The target is methylated-DNA--protein-cysteine methyltransferase, a repair protein that removes alkyl groups from damaged DNA. The site is a mostly helical surface where a hydrophobic patch lies beside serines and positively charged side chains.

Target sequence: MTNFTEQVLGIIKSIPYGTVMTYGQISTYAGNPRGARQVSRILSSMSKKYGLPWHRVINSKGGISLSGEPGFIQGDLLSSEGVQVENKRINLKDYQHFLD

Starting binder, a 77-residue miniprotein: HMTRAQKLMAKLEELMKKFANYPEYFATAFIMFEAVRMVEEDREEGKEIDEEEVEEIFEEAEETIEKLKKELEKLNQ

The two are predicted to dock like this:
């Protein structure tokens, strides 16, 4: 496991209930500002193994939406945590978590 | 005609639909779809992309698709 991967896992585990972070935000904190795609790869491959709160990681557009049914699953999980989801989008200003 | 990325995204989207009632398998497909989509988005914006990274992402997407197809077969039995 690389240092970048360890940092990404630690950051994702730290996202508080009822908040979100973007892929690019996580990659920047982990030391690679261009690593958003790598964060997605890590989350996809390791989410189940480490019980990661994948639903709290969203794209930079504040979007939960894929067209149709897939967007409902992430949106439903976030709504259950008190995140206001409107038209399959989240207002990042209200819910985005930042590390110090 | 579809690019390699578009073909991968279509397959992952199909798997997302089939795993709608299995959040962990859905998440695997959806998040891998996002990685591939980010490649296409960056190319459309004219950003420089490391082609070795792109190949790694596409290979992981193919592996993910095959893994999820096997899981789907288990669930359909």

The binder's second helix lies across target L43, W54 and L66, while its third presents glutamates to target R37 and R41. All structures and binding outcomes here come from computer prediction, not from measurement. Each round mutates the template, the best design so far.

## Round 1: Positions 27 and 41

What does A27->S + E41->I do? It is expected to hurt. In the template's second helix, A27 rests against target W54 and E41 forms a salt bridge with target K61. The variant cannot be placed reliably, and either added polarity or lost charge could be responsible.

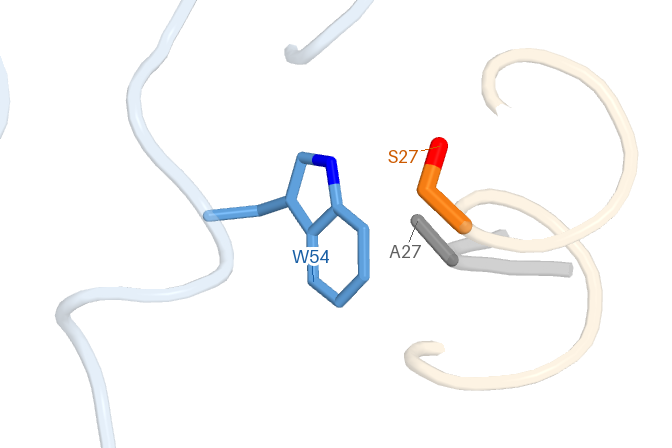
A27->S beside target W54, with the old side chain gray, the new one orange and the target blue. Here and below, any dashes link polar atoms that lie close in one sampled model; the text counts only contacts that most of the models share.

## Round 2: Tyrosine at 27

How about A27->Y alone? This should hurt binding too. The binder has no dependable placement, which suggests that the spot beside target W54 suits a small nonpolar side chain.

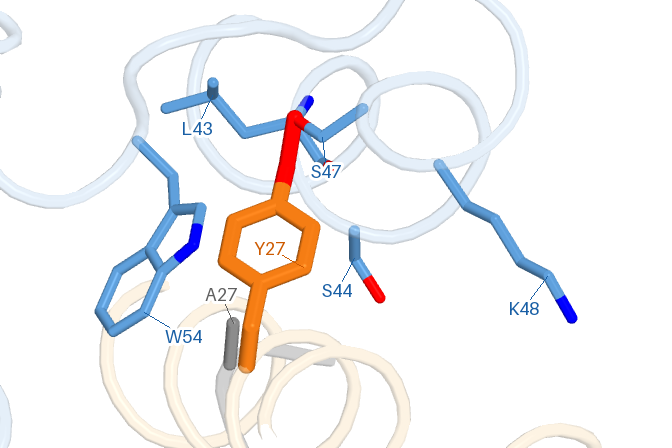
A27->Y among target L43, S44, S47, K48 and W54.

## Round 3: Positions 30 and 53

What follows from F30->L + E53->N? The pair is predicted to hurt. Binder F30 lies against target L66 and Q74, while E53, on the third helix, pairs with target R37 and hydrogen-bonds to Q38. Shorter replacements may not reach, but the variant's pose is too uncertain to tell.

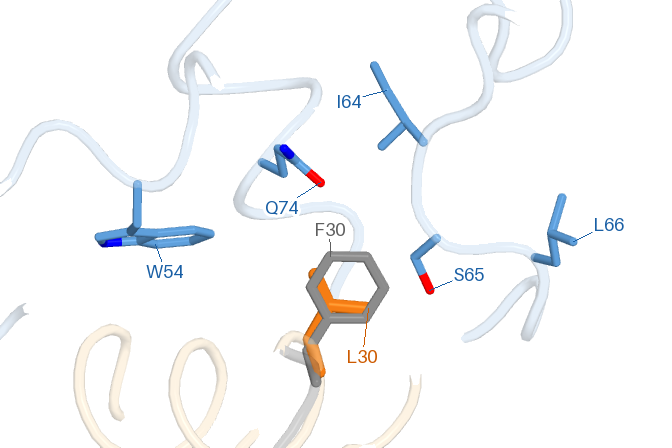
F30->L with target W54, L66 and Q74.

## Round 4: Leucine at 38

Can M38->L exchange one hydrophobic residue for another? The exchange is expected to hurt, and it leaves the docking unresolved. Binder M38 nestles against target Y23, A36 and R37, where a flexible chain may fit better than a branched one.

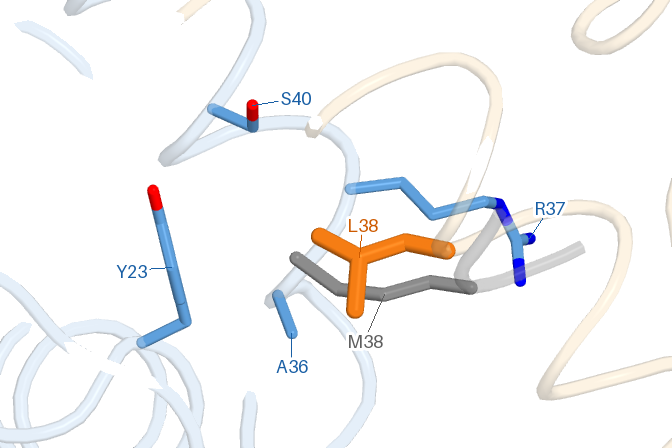
M38->L near target Y23, A36, R37 and S40.

## Round 5: Positions 34 and 53

Where does E34->Y + E53->Q lead? By prediction, it hurts. Binder E34 only grazes target Y23, S40, N59 and L66, whereas E53 has its salt bridge to target R37. No trustworthy complex emerges, so tyrosine's bulk and the lost negative charges are both suspects.

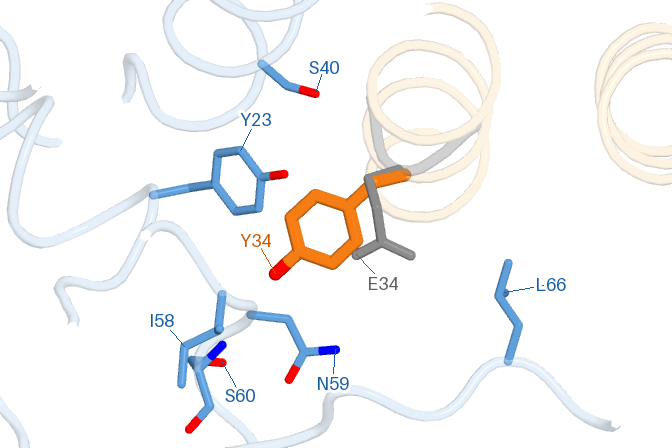
E34->Y, with the variant laid onto the earlier design's pose, near target Y23, S40, N59 and L66.

## Round 6: Arginine at 38

And M38->R? It is expected to hurt, again without a settled pose. Arginine is flexible like methionine, but would probably bring positive charge close to the target's R37.

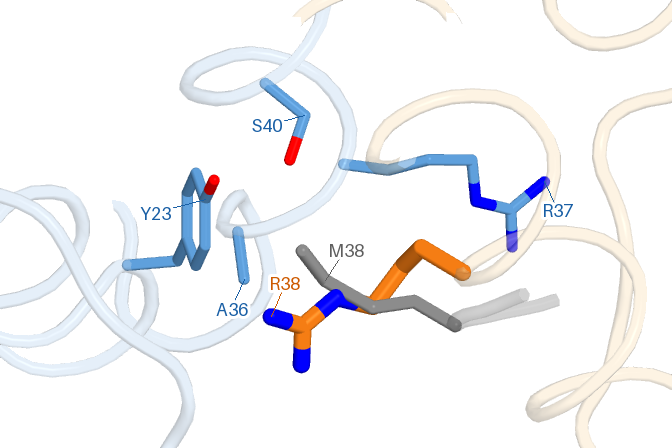
M38->R facing target Y23, A36, R37 and S40.

## Round 7: Positions 17 and 24

Does K17->E + E24->D shift the balance? Predicted binding stays about the same, so neither mutation is kept. On the binder's first helix, K17 has no lasting partner, while E17 meets target P70. Binder D24 touches target K48, as E24 does.

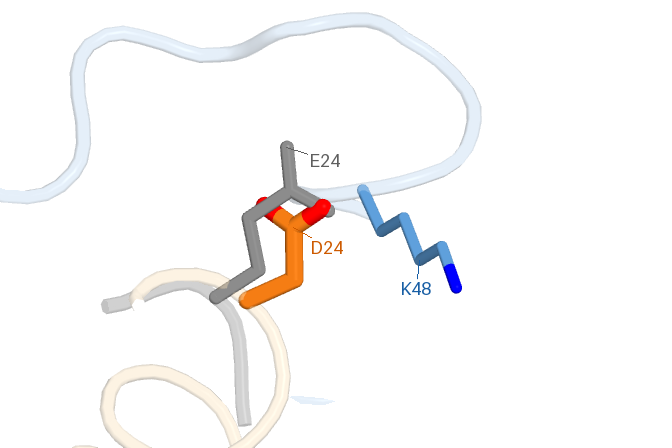
E24->D beside target K48.

## Round 8: Tryptophan at 31

What happens with I31->W, midway along the second helix? It is expected to help greatly, and this design becomes the template. Binder I31 contacts target S40, L43, S44 and W54. Tryptophan keeps these, along with the backbone hydrogen bond to S40, and extends to target I12, Y23, S47 and L52. Its broad ring plausibly fills hydrophobic space that isoleucine leaves empty.

Elsewhere, binder T28 gains hydrogen bonding to target S47, and binder E34 to target Y23. The salt bridge from binder E41 to target K61 disappears.

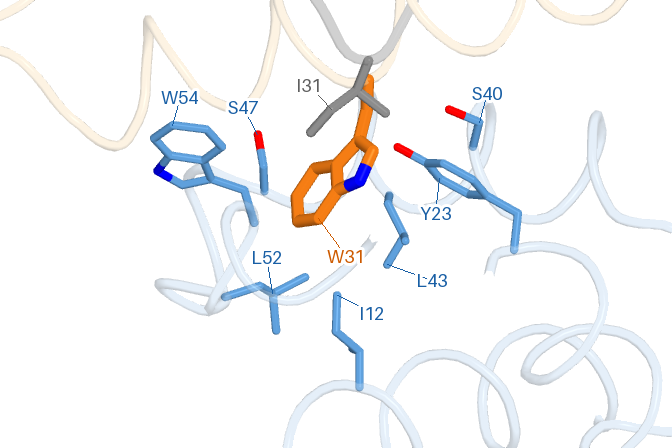
I31->W among target I12, Y23, S40, L43, S47, L52 and W54.

## Round 9: Tryptophan at 35

What about A35->W, one turn along? This is predicted to hurt badly, leaving no credible docking. The backbone of binder A35 hydrogen-bonds to target S40, so the helices probably run too close here for a large ring.

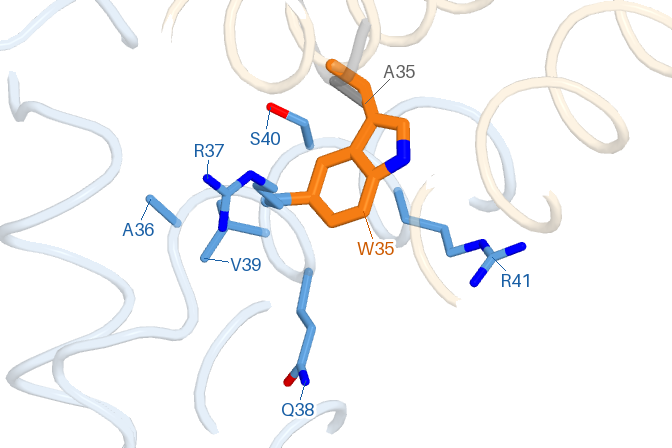
A35->W against target residues A36 through R41.

## Round 10: Alanine at 32

Does M32->A matter? It is expected to hurt, although either residue merely brushes target S44. Binder T28 loses its backbone hydrogen bonds to target S44 and S47, binder W31 trades target I12 for V57, and binder A35 settles against target S40. Methionine may therefore support the interface indirectly, by positioning its neighbors.

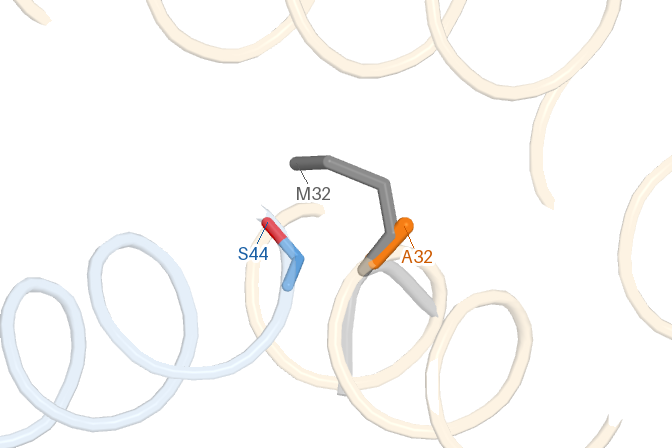
M32->A near target S44.

## Round 11: Tyrosine at 37

How does the binder take R37->Y? No real change is expected, and the template stands. Its arginine touches and hydrogen-bonds to target S65, while tyrosine keeps only the touch. New contacts from binder F33 and E34 to target S65, and from binder E45 to target K61, may compensate.

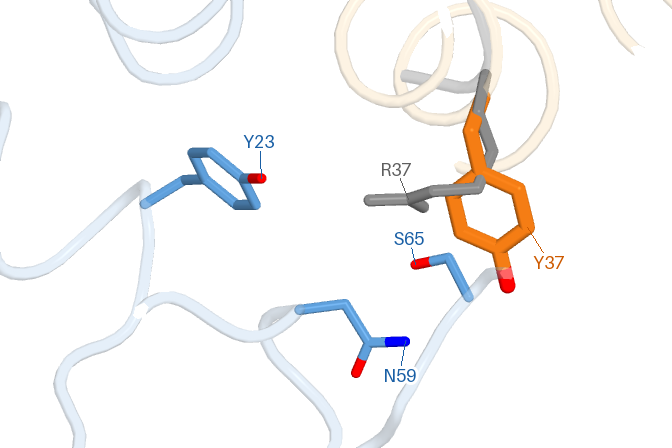
Binder R37->Y with target Y23, N59 and S65.

## Round 12: Glutamine at 60

What is the effect of E60->Q on the third helix? It should neither help nor hurt appreciably, and is not carried forward. A salt bridge to target R41 gives way to packing and hydrogen bonds with that residue's side chain and backbone, apparently an even trade.

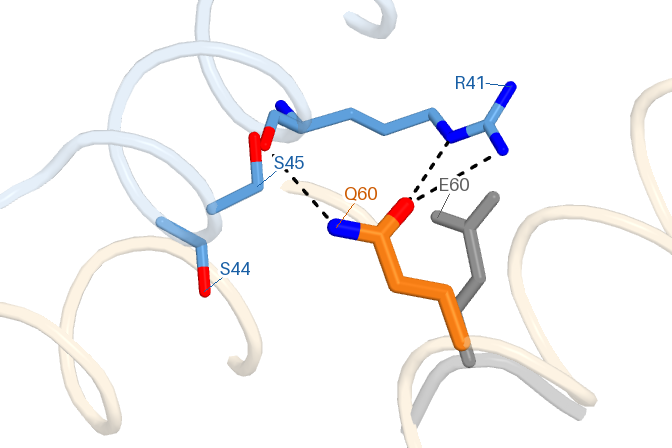
E60->Q beside target R41, S44 and S45.

## Round 13: Positions 28 and 56

How does T28->H + E56->W fare? The combination is expected to hurt severely. Binder H28 stays in contact with target S44 but lacks threonine's hydrogen bonds to target S47. Binder W56 finds no steady partner in place of glutamate's salt bridge to target R41, and binder W31 loses target I12 and L52. The blame cannot be divided between the mutations.

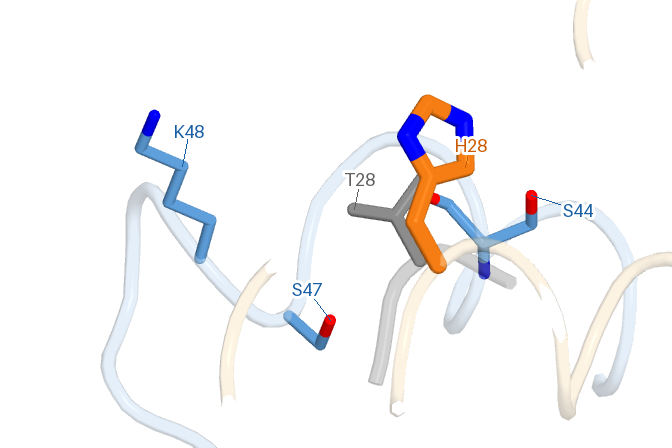
T28->H with target S44, S47 and K48.

## Round 14: Aspartate at 24

What does E24->D do by itself? It is predicted to help, and it enters the template. Both acids lie against target K48, so the local contact does not explain the gain. The shorter side chain may let the helix reseat: binder T28 gains a hydrogen bond to the backbone of target S44 and binder W31 reaches target V57, while some links to target S47, S67 and P70 go. Round 7 tests this mutation with a partner and on another template, so context seems to matter.

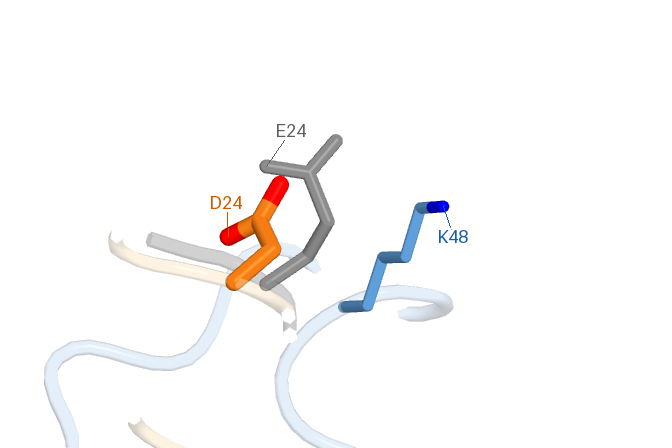
E24->D next to target K48.

## Round 15: Positions 23 and 49

What comes of P23->E + I49->A? It is expected to hurt a great deal. Binder E23 gains a hydrogen bond and closer contact with target W54, which proline hardly reaches. In the binder's loop, however, A49 gives up isoleucine's contact with target R37, and binder Y25 and T28 lose hydrogen bonds to target K48 and S44, respectively. Either mutation could be at fault, and added contacts need not mean a better design.

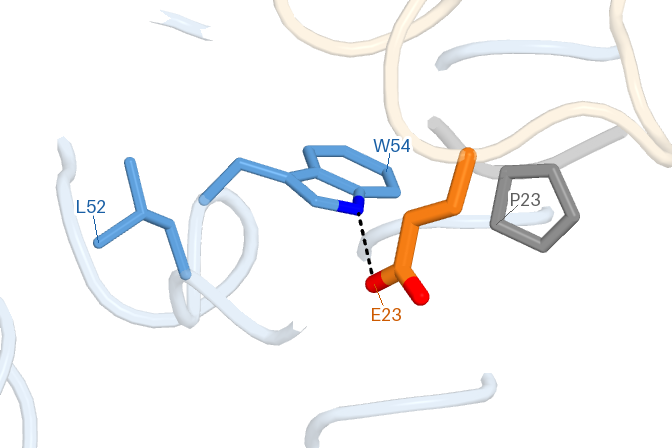
P23->E near target L52 and W54.

## Round 16: Positions 31 and 49

And W31->M + I49->Q? Together they are expected to help, and both join the template. Binder M31 retains target Y23, L43, S44 and W54 and the backbone bond to S40, though it no longer reaches V57. Binder Q49 replaces a nonpolar contact with a hydrogen bond to target R37.

Binder F30 now meets target W54, while binder Y25 and A35 lose hydrogen bonds. A pliable core residue and a polar partner for arginine are both plausible benefits, but neither is tested alone.

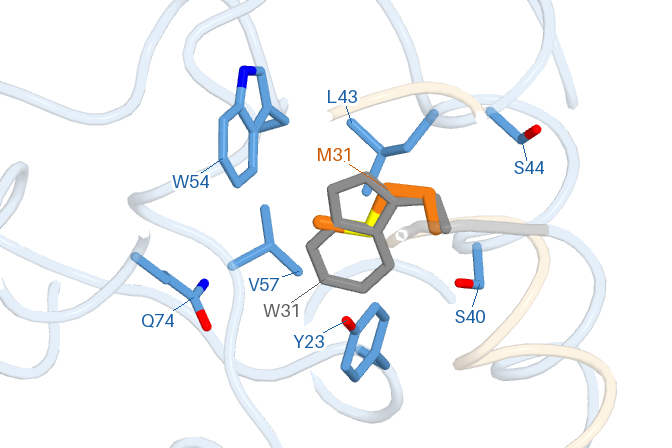
W31->M among target Y23, S40, L43, S44, W54 and V57.

## Round 17: Positions 31 and 34

What does M31->Q + E34->K bring? It is predicted to hurt sharply, and the binder adopts a different pose. Methionine's hydrophobic contacts vanish, as do the hydrogen bonds from binder E34 to target Y23 and S65. Binder Q31 only skims target S44 and P70, and K34 skims target S44 and L66. A polar residue in the core, the reversed charge, or both may be the cause.

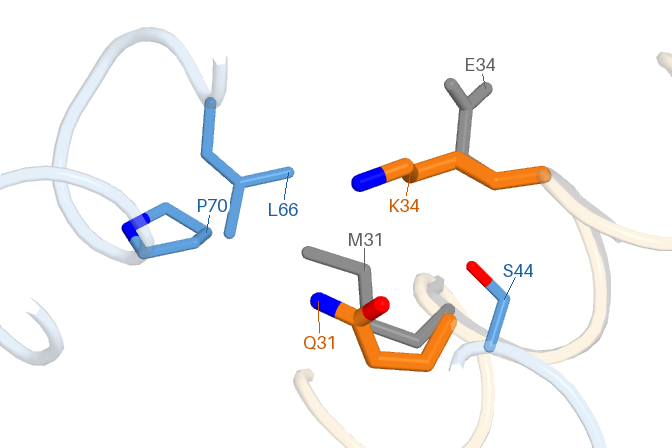
M31->Q + E34->K, with the old binder laid onto the new pose, near target S44, L66 and P70.

## What the target wants

The best design comes from round 16 and carries E24->D + I31->M + I49->Q. Its predicted binding is far better than that of the start, and its interface is modelled with confidence.

Final sequence: HMTRAQKLMAKLEELMKKFANYPDYFATAFMMFEAVRMVEEDREEGKEQDEEEVEEIFEEAEETIEKLKKELEKLNQ

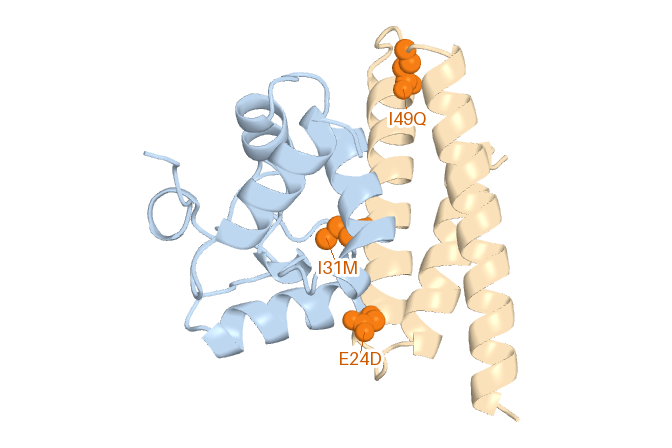
The final complex, with the target pale blue, the binder pale orange and the side chains that differ from the start as orange spheres.

The predictions favor a binder whose second helix carries a hydrophobic core. Position 31 does best with a largely nonpolar side chain, methionine or tryptophan, that spans target Y23, L43 and W54. Around it, binder F26, F30 and F33 cover target W54, L66 and P70, with alanines at 27 and 35 and methionines at 32 and 38.

Around that core, they favor polar partners: binder D24 beside target K48, T28 bonded to target S44, and E34 bonded to target Y23 and S65. Binder D42, Q49 and E53 surround target R37, while either glutamate or glutamine at 60 serves target R41.

They disfavor large rings at binder positions 27 and 35, leucine or arginine at 38, and alanine at 32. Paired mutations also argue, less directly, against making 31 polar or giving up the acids at 34, 53 and 56.